A binder for this site on an Actinomycetes DNA-binding response regulator had to reconcile two kinds of chemistry. Exposed leucines offered a greasy surface to cover, but they lay among acidic and basic side chains, which are costly to shield from water without a polar partner.

The target sequence was: MHILAVGNPAEGPGSSADRLERHGHDVTVAATGTAALEAYAQAGLVLLDLDLPDIDGLEVCRRMRETAHTPIIAFTAGGDELDRVLALRAGADDCLDKPYEVRELIARIEAVTRRTHPREGSRDSLTTVSIGGLSIDAAAREVMVRGRPISLTRKEFDLLYYLARHSEKVVSRQRLMQEIWEDPRPEALGPRASRTVDTHVSSLRSKLGHSDWIRTVRGVGFRVGHV

The starting design, an 87-residue minibinder, was: MRLIFIQRKKVKRRARDRTFLLVADLYESEDGRNFYVRLRSFDLYDPDDDDNGRLLEEGLFNISDDDGFDRFLAARRRFREYVAAAQ

Predicted starting complex, target first:
């Protein structure tokens, strides 16, 4: 896979280029946000360090998301929970604190690319779901509200689709982190895990046009509602 | 609206042989939908004196809305510009 690694070559994700190439990836390194914005259209995955010399990395992430659906893993300074939340809001699919272990990076790359590109396999796992005026076409990855198309990020779509497929029950934040972000230890991510889900739910409510499309069941989780 | 303090960043900025302290404050509404940002410049090191800072910029941004989030990112860019202006 072609990976664009953005950031300081010595300290950012580009420092892992040799290990990533040994796992069968082609890695291009961009040292600046400007260089990244010129190159990302050719990449199958972007590894984006938010600490860039020229452009706010959040702004780079936002600009990439406006024009492409390429998976983005953002790299943040350790202990900066706010930047993680902002990266996810800007459109990153996942975040990884620096310093990081390369084997964890590889696992997150696999998780992000698997969830972004539905696997060849059973068509029974890809369904169209209709709930009142909400229509979700999983094969086309299209969402309509009363006939109006709604633009969602990959994680927003996956979250909505999961809730819609399980519309008969309330889904916990822990379950959503496990299923959508594939986090095996959501308790270890405590407040960060909760904010990740809540940020995406808030964005979905805004984009769907009514907060009642996704209802909070206090102390339990979320469900699709009827509007 | 109730606002909850989240973060303060302090940066020294040098301009024309003067040193300023830039102070950026970030608050979040209780429902998580809004950020309030206040950027002040102090001619001296006392950001705890409420009346001594010169207000450079402030704004309330609905970060659950795409336009609001983009305006918040623009405010972050403006802060970087204030820091760089002493160079």
């Amino acid at each position: 896979m072609h990976i664009l690694a953005v950031g300081n070559p010595a300290e950012g994700p580009g420092s892992s280029a040799d290990r990533l190439e040994r796992h069968g990836h082609d890695v291009t390194v961009a040292a600046t946000g400007t260089a990244a914005l010129e190159a990302y259209a050719q990449a199958g995955l972007v590894l984006l360090d938010l600490d860039l010399p020229d452009i706010d990395g959040l702004e780079v992430c936002r600009r990439m998301r406006e024009t492409a659906h390429t998976p983005i893993i953002a790299f943040t300074a350790g202990g900066d929970e706010l930047d993680r939340v902002l990266a996810l809001r800007a459109g990153a699919d996942d975040c990884l604190d620096k310093p990081y272990e390369v084997r964890e990076l590889i696992a997150r790359i696999e998780a992000v690319t698997r969830r972004t590109h539905p696997r060849e396999g059973s068509r029974d796992s890809l369904t169209t779901v209709s709930i009142g005026g909400l229509s979700i076409d999983a094969a086309a990855r299209e969402v309509m509200v009363r006939g109006r198309p709604i633009s969602l990020t990959r994680k927003e779509f996956d979250l909505l689709y999961y809730l819609a497929r399980h519309s008969e029950k309330v889904v916990s934040r822990q379950r959503l982190m496990q299923e959508i972000w594939e986090d095996p230890r959501p308790e270890a991510l405590g407040p960060r895990a909760s904010r990740t889900v809540d940020t995406h739910v808030s964005s979905l409510r805004s984009k769907l046009g009514h907060s009642d499309w996704i209802r909070t069941v206090r102390g339990v989780g979320f469900r699709v509602g009827h509007v | 609206m109730r606002l909850i303090f989240i973060q303060r960043k302090k940066v020294k900025r040098r301009a024309r042989d003067r040193t300023f302290l830039l102070v950026a404050d970030l608050y979040e509404s209780e429902d998580g939908r809004n950020f309030y940002v206040r950027l002040r410049s102090f001619d001296l090191y006392d950001p705890d004196d409420d009346d001594n800072g010169r207000l450079l910029e402030e704004g309330l941004f609905n970060i659950s809305d795409d336009d609001g989030f983009d305006r918040f990112l623009a405010a972050r860019r403006r802060f970087r510009e204030y820091v760089a202006a002493a160079q």

All structures and binding effects described here were predicted by a model, and none was measured in an experiment.

At the start, the binder's helix laid Phe69, Phe72 and Leu73 across target Leu58, Arg62, Leu86, Arg89 and Ala90, with salt bridges on either side. From the binder's strands, Leu26 and Phe35 rested on target Leu82.

For binding to the target, the swaps L26R, E28M and F35Y were predicted to be beneficial. On the binder's second strand, Arg26 kept the contact with target Leu82 and added a salt bridge to Glu81, as suits a long side chain with a charged tip. Binder Met28 made no lasting contact, and Tyr35, on the third strand, left the target's leucines. On the first strand, Lys9 gained a salt bridge to target Asp80, and Gln7 a hydrogen bond to the target's Leu82 backbone. These polar contacts may have outweighed the lost packing. All three swaps were carried forward.

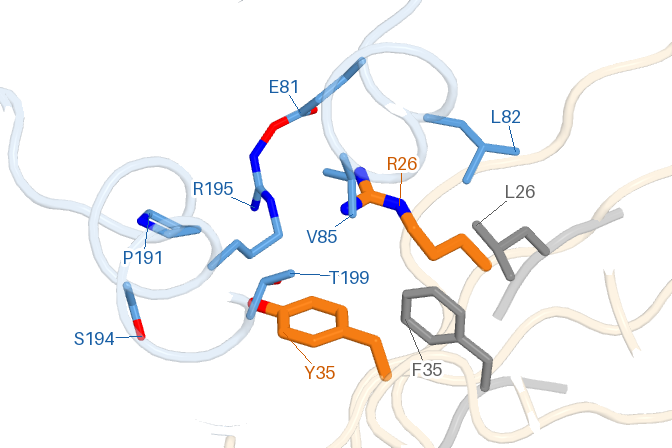
L26R and F35Y, with old side chains in gray, new ones in orange, and target residues including Glu81, Leu82 and Thr199 in blue. Each close-up shows one of several predicted models, with close polar atoms joined by dashes; the text goes by what most predictions agree on, which may be fewer bonds.

The predicted affinity conferred by Q7N, R26E and R77F fell far below that of the best design so far. The model could not place this mutant reliably. Binder Arg26 and Arg77 had paired with target Glu81 and Glu59, so reversing one charge and removing the other probably suited these acids poorly.

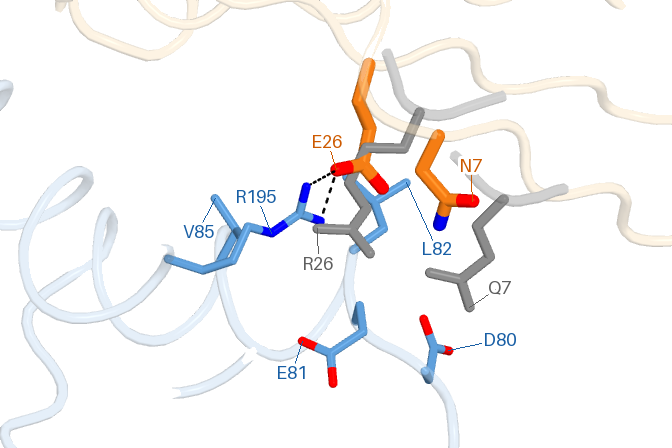
R26E and Q7N beside target Asp80, Glu81 and Leu82.

Given Q7S, R26L and Y35F, the model expected greatly diminished binding. Binder Phe35 returned to target Leu82 and Leu86, but Ser7 lost touch and Leu26 only grazed the surface. The binder shifted, and its Lys9 lost the salt bridges to target Asp80 and Asp83, which the restored packing apparently could not replace.

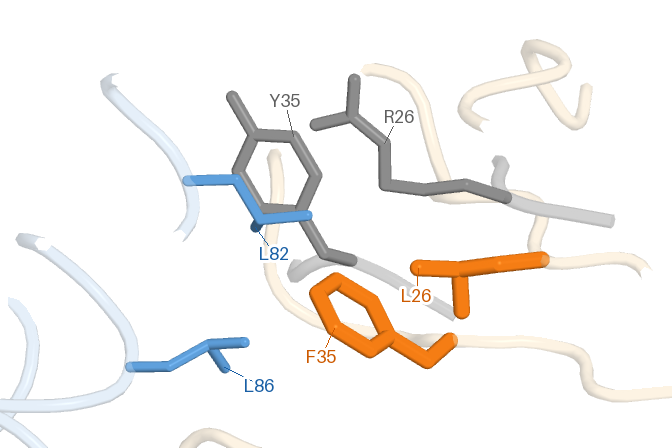
R26L and Y35F with target Leu82 and Leu86.

Y35H, F72I and R76A brought a large predicted loss in complex formation. No dependable binding arrangement emerged. On the binder's helix, Phe72 had covered target Leu86, while Arg76 had paired with target Asp56 and leaned on Leu58. Alanine offers neither arginine's charge nor its reach.

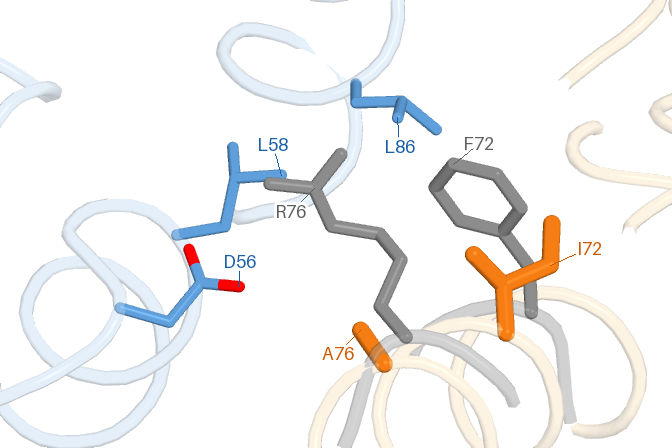
R76A and F72I facing target Asp56, Leu58 and Leu86.

For modelled binding, Y35Q, I63V and D70S were essentially inconsequential, and they were not kept. In the binder's loop, Val63 preserved the backbone hydrogen bond to target Arg89 and touched Leu86. Binder Ser70 replaced a salt bridge to target Arg62 with a hydrogen bond, while Gln35 only brushed the target. Gains and losses elsewhere may have cancelled.

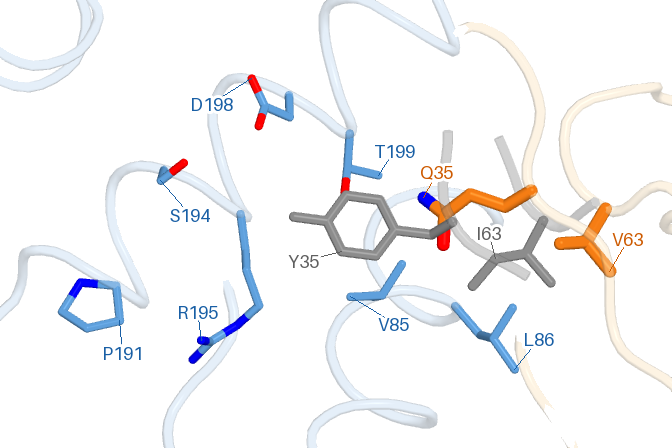
I63V and Y35Q near target Val85, Leu86 and Asp198.

The computed affinity conferred by Y35F, F72V and R80A trailed that of the best design so far. Binder Phe35 found target Ser202, but the small Val72 scarcely reached target Leu86, and Ala80 gave up light contacts around target Asp56. Thinner packing from position 72 was a plausible cause, although neighbouring binder residues closed in on that leucine.

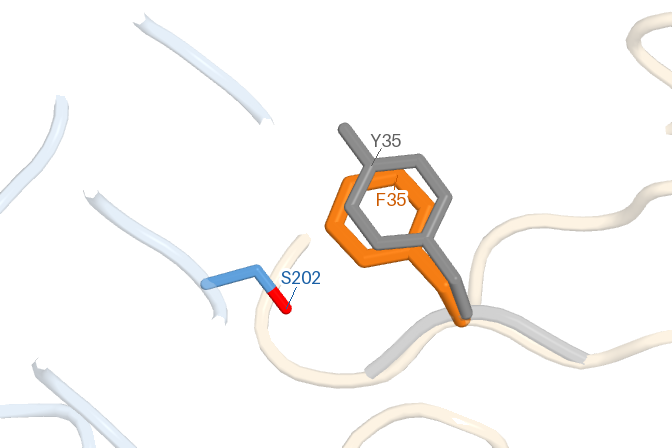
Y35F next to target Ser202.

Given K9Q, R33K and F69R, the model expected much weaker binding. It settled on no clear complex. Glutamine removed the charge that binder Lys9 had offered target Asp80 and Asp83. Binder Phe69 had lain against target Arg62, Arg89 and Ala90, where another arginine would probably be repelled.

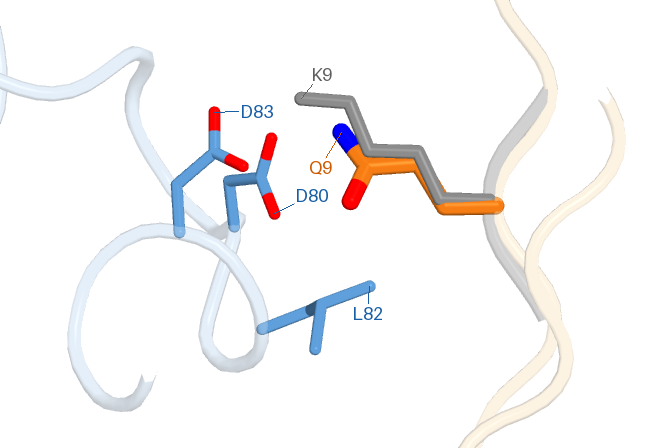
K9Q with target Asp80, Leu82 and Asp83.

For K9N, R33H and R76S, the predicted consequence was a large loss of binding. The mutant's placement was uncertain. Binder Arg33, in a loop, had held no stable contact, so the likelier cause was removing Lys9 and Arg76, both partners of target aspartates.

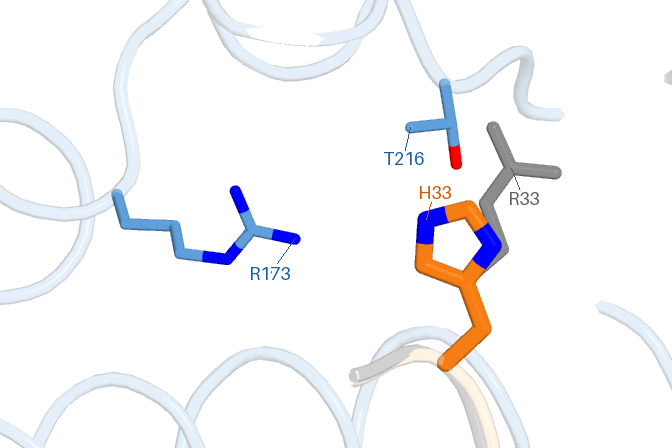
R33H with target Arg173 and Thr216.

For binding to the target, R26Q, L73F and R76A were predicted to be very harmful. There was no trustworthy complex to inspect, but the swaps removed the binder's charges facing target Glu81 and Asp56. A phenyl ring may also have crowded the space that binder Leu73 had filled against target Leu58 and Arg62.

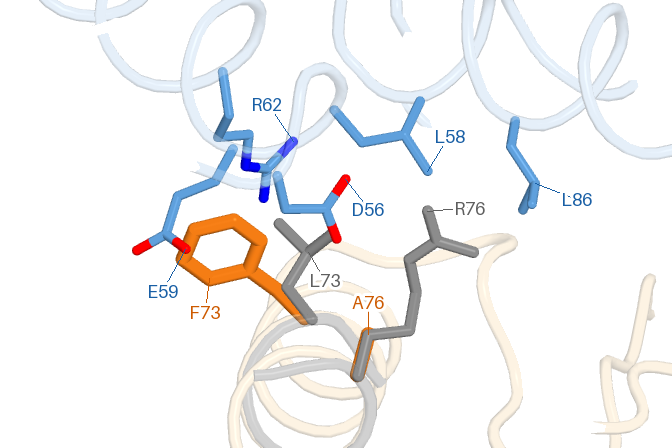
L73F and R76A opposite target Asp56, Leu58 and Arg62.

The predicted affinity conferred by R33N, Y35F and F72L exceeded that of the best design so far. Where binder Arg33 had been idle, Asn33 made a backbone hydrogen bond to target Ser202, and both hydrogen-bonded to and rested against target Arg205. A neutral amide plausibly approached that arginine more easily than another positive charge could. Binder Phe35 settled against target Asp198, and Leu72 still covered target Leu86. The gain came despite losing the binder's Gln7 hydrogen bond and Arg26 salt bridge, so neither appeared essential. All three swaps were carried forward.

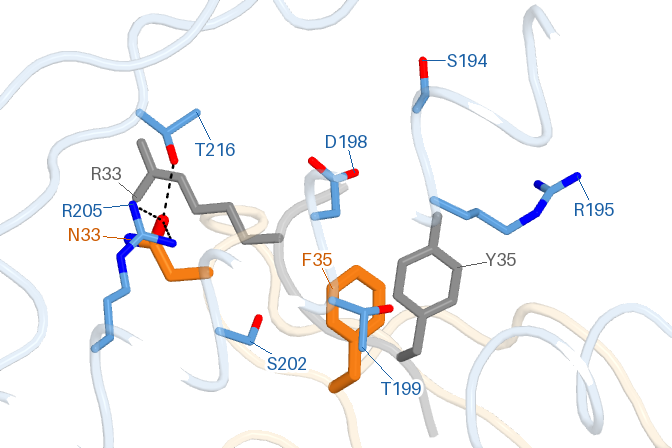
R33N and Y35F beside target Asp198, Ser202 and Arg205.

Given R26K, F69L and L72P, the model expected sharply diminished binding. Binder Leu69 kept target Arg62 and Ala90 but lost the ring's contacts with Leu86 and Arg89. Pro72 still touched the target, though proline tends to distort a helix. The binder shifted, and its Lys26 took over target Asp80 from its Lys9.

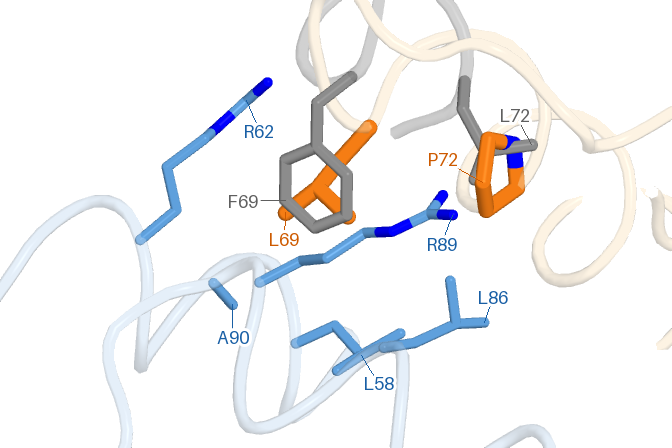
F69L and L72P against target Arg62, Leu86, Arg89 and Ala90.

I63D, L73V and R80F produced a large computed loss in complex formation. Binder Asp63 kept its backbone hydrogen bond but no longer covered target Leu86, Val73 only skimmed target Leu58, and Phe80 let go of target Asp56. Poorer coverage of the leucines probably contributed, as may the loss of binder Asn33's bond to target Ser202.

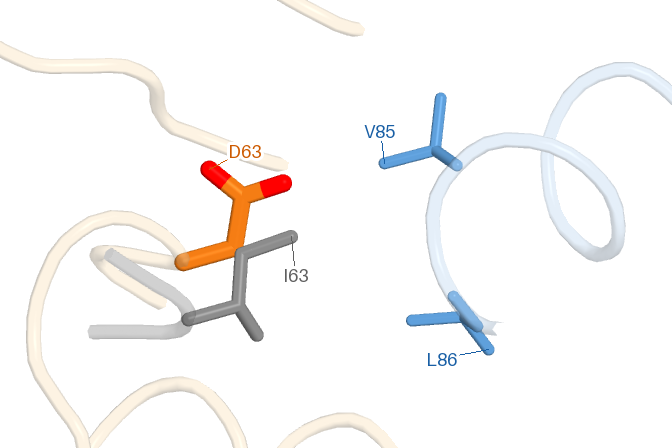
I63D near target Val85 and Leu86.

For predicted binding, D65S, D66E and R76D were severely harmful. The model found no convincing fit. Binder Asp65 had been peripheral, and Glu66 retained the charge that had paired with target Arg62 and Arg89. The leading suspect was therefore binder Asp76, an acid where target Asp56 had met a base.

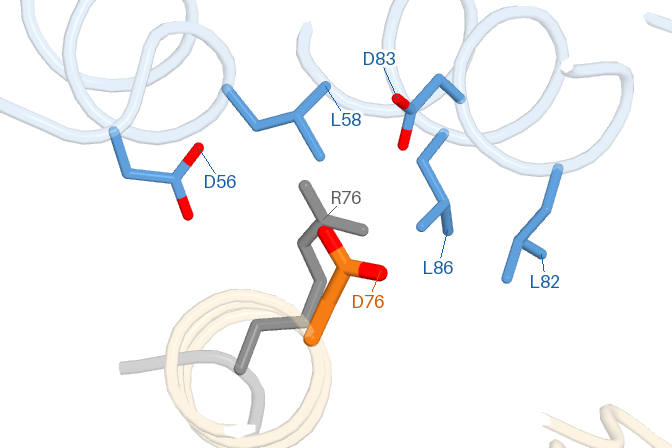
R76D with target Asp56, Leu58 and Asp83.

The modelled affinity conferred by F35H, F69Q and R76N lagged far behind that of the best design so far. This mutant had no well-defined position on the target. Polar groups replaced the binder's packed phenyl rings, and its Asn76 could offer target Asp56 no salt bridge; any of these might have mattered.

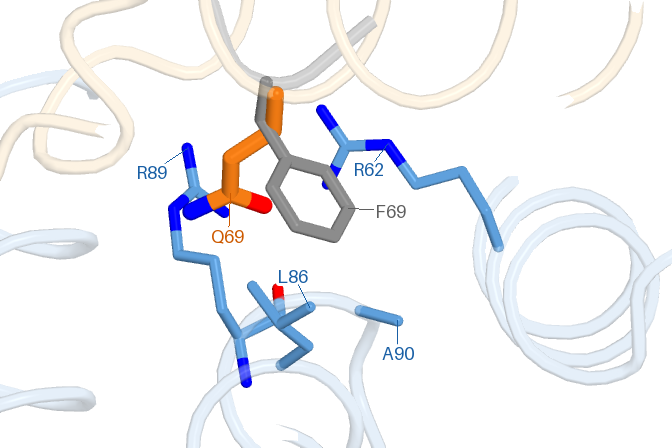
F69Q among target Arg62, Leu86, Arg89 and Ala90.

Given K9Q, I63E and F69E, the model expected far poorer binding. The complex could not be predicted with confidence. Glutamates might seem good partners for target Arg62 and Arg89, but binder Ile63 and Phe69 had also covered target Leu86, where burying a charge would probably be costly. Binder Lys9's charge was gone as well.

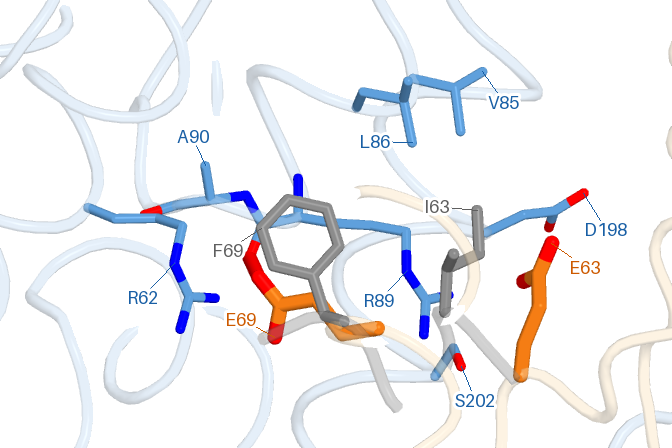
F69E and I63E near target Arg62, Leu86 and Arg89.

For F69Y, D70E and R76G, the predicted consequence for complex formation was a heavy loss. No reliable structure showed why. Binder Tyr69 added a hydroxyl to a packed ring and Glu70 lengthened a partner of target Arg62, while Gly76 removed the partner of target Asp56 and may have loosened the helix.

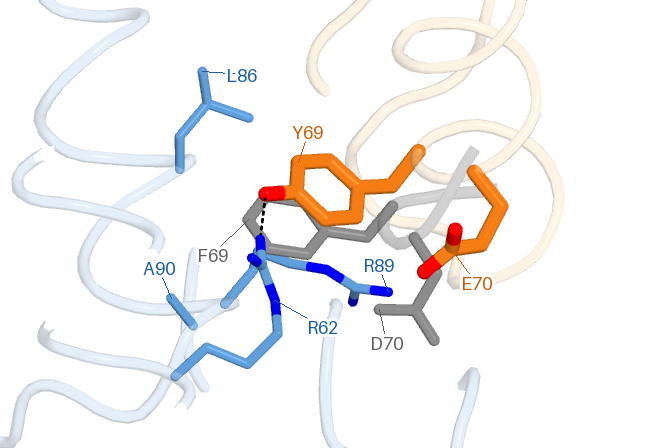
F69Y and D70E with target Arg62, Leu86, Arg89 and Ala90.

The best design overall carried L26R, E28M, R33N and F72L, with position 35 back to phenylalanine, and was predicted to bind far better than the start. Its sequence was: MRLIFIQRKKVKRRARDRTFLLVADRYMSEDGNNFYVRLRSFDLYDPDDDDNGRLLEEGLFNISDDDGFDRLLAARRRFREYVAAAQ

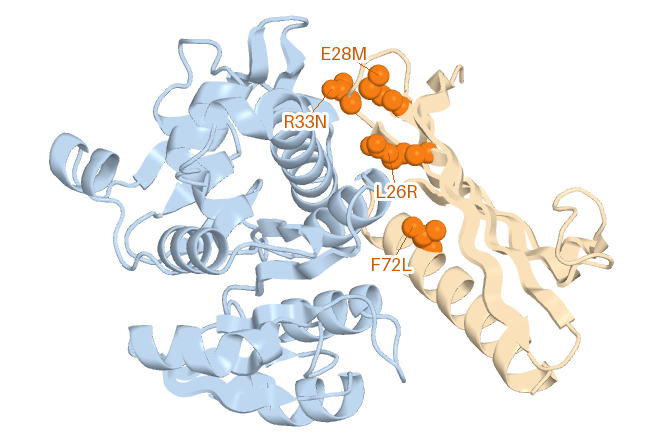
The final complex, with the target in pale blue, the binder in pale orange, and side chains that differ from the start as orange spheres.

Because swaps always came in groups, each position's preference remained an inference. The predictions favored a nonpolar centre on the binder, with Ile63, Phe69, Leu72 and Leu73 covering target Leu58, Leu86, Ala90 and the adjoining arginines. Valine was tolerated at binder position 63, and phenylalanine at 72.

Around that centre, they favored complementary charges: binder Lys9 for target Asp80 and Asp83, binder Arg76 and Arg77 for target Asp56 and Glu59, and binder Asp66 and Asp70 for the target's arginines, although serine was tolerated at 70. At the edges, they favored the binder's long Arg26 over target Leu82, its Phe35 against target Asp198, and its neutral Asn33 beside target Arg205. They disfavored mutants that replaced binder Lys9, Phe69 or Arg76, put an acid at 63, resized Leu73, or placed proline or a beta-branched side chain at 72.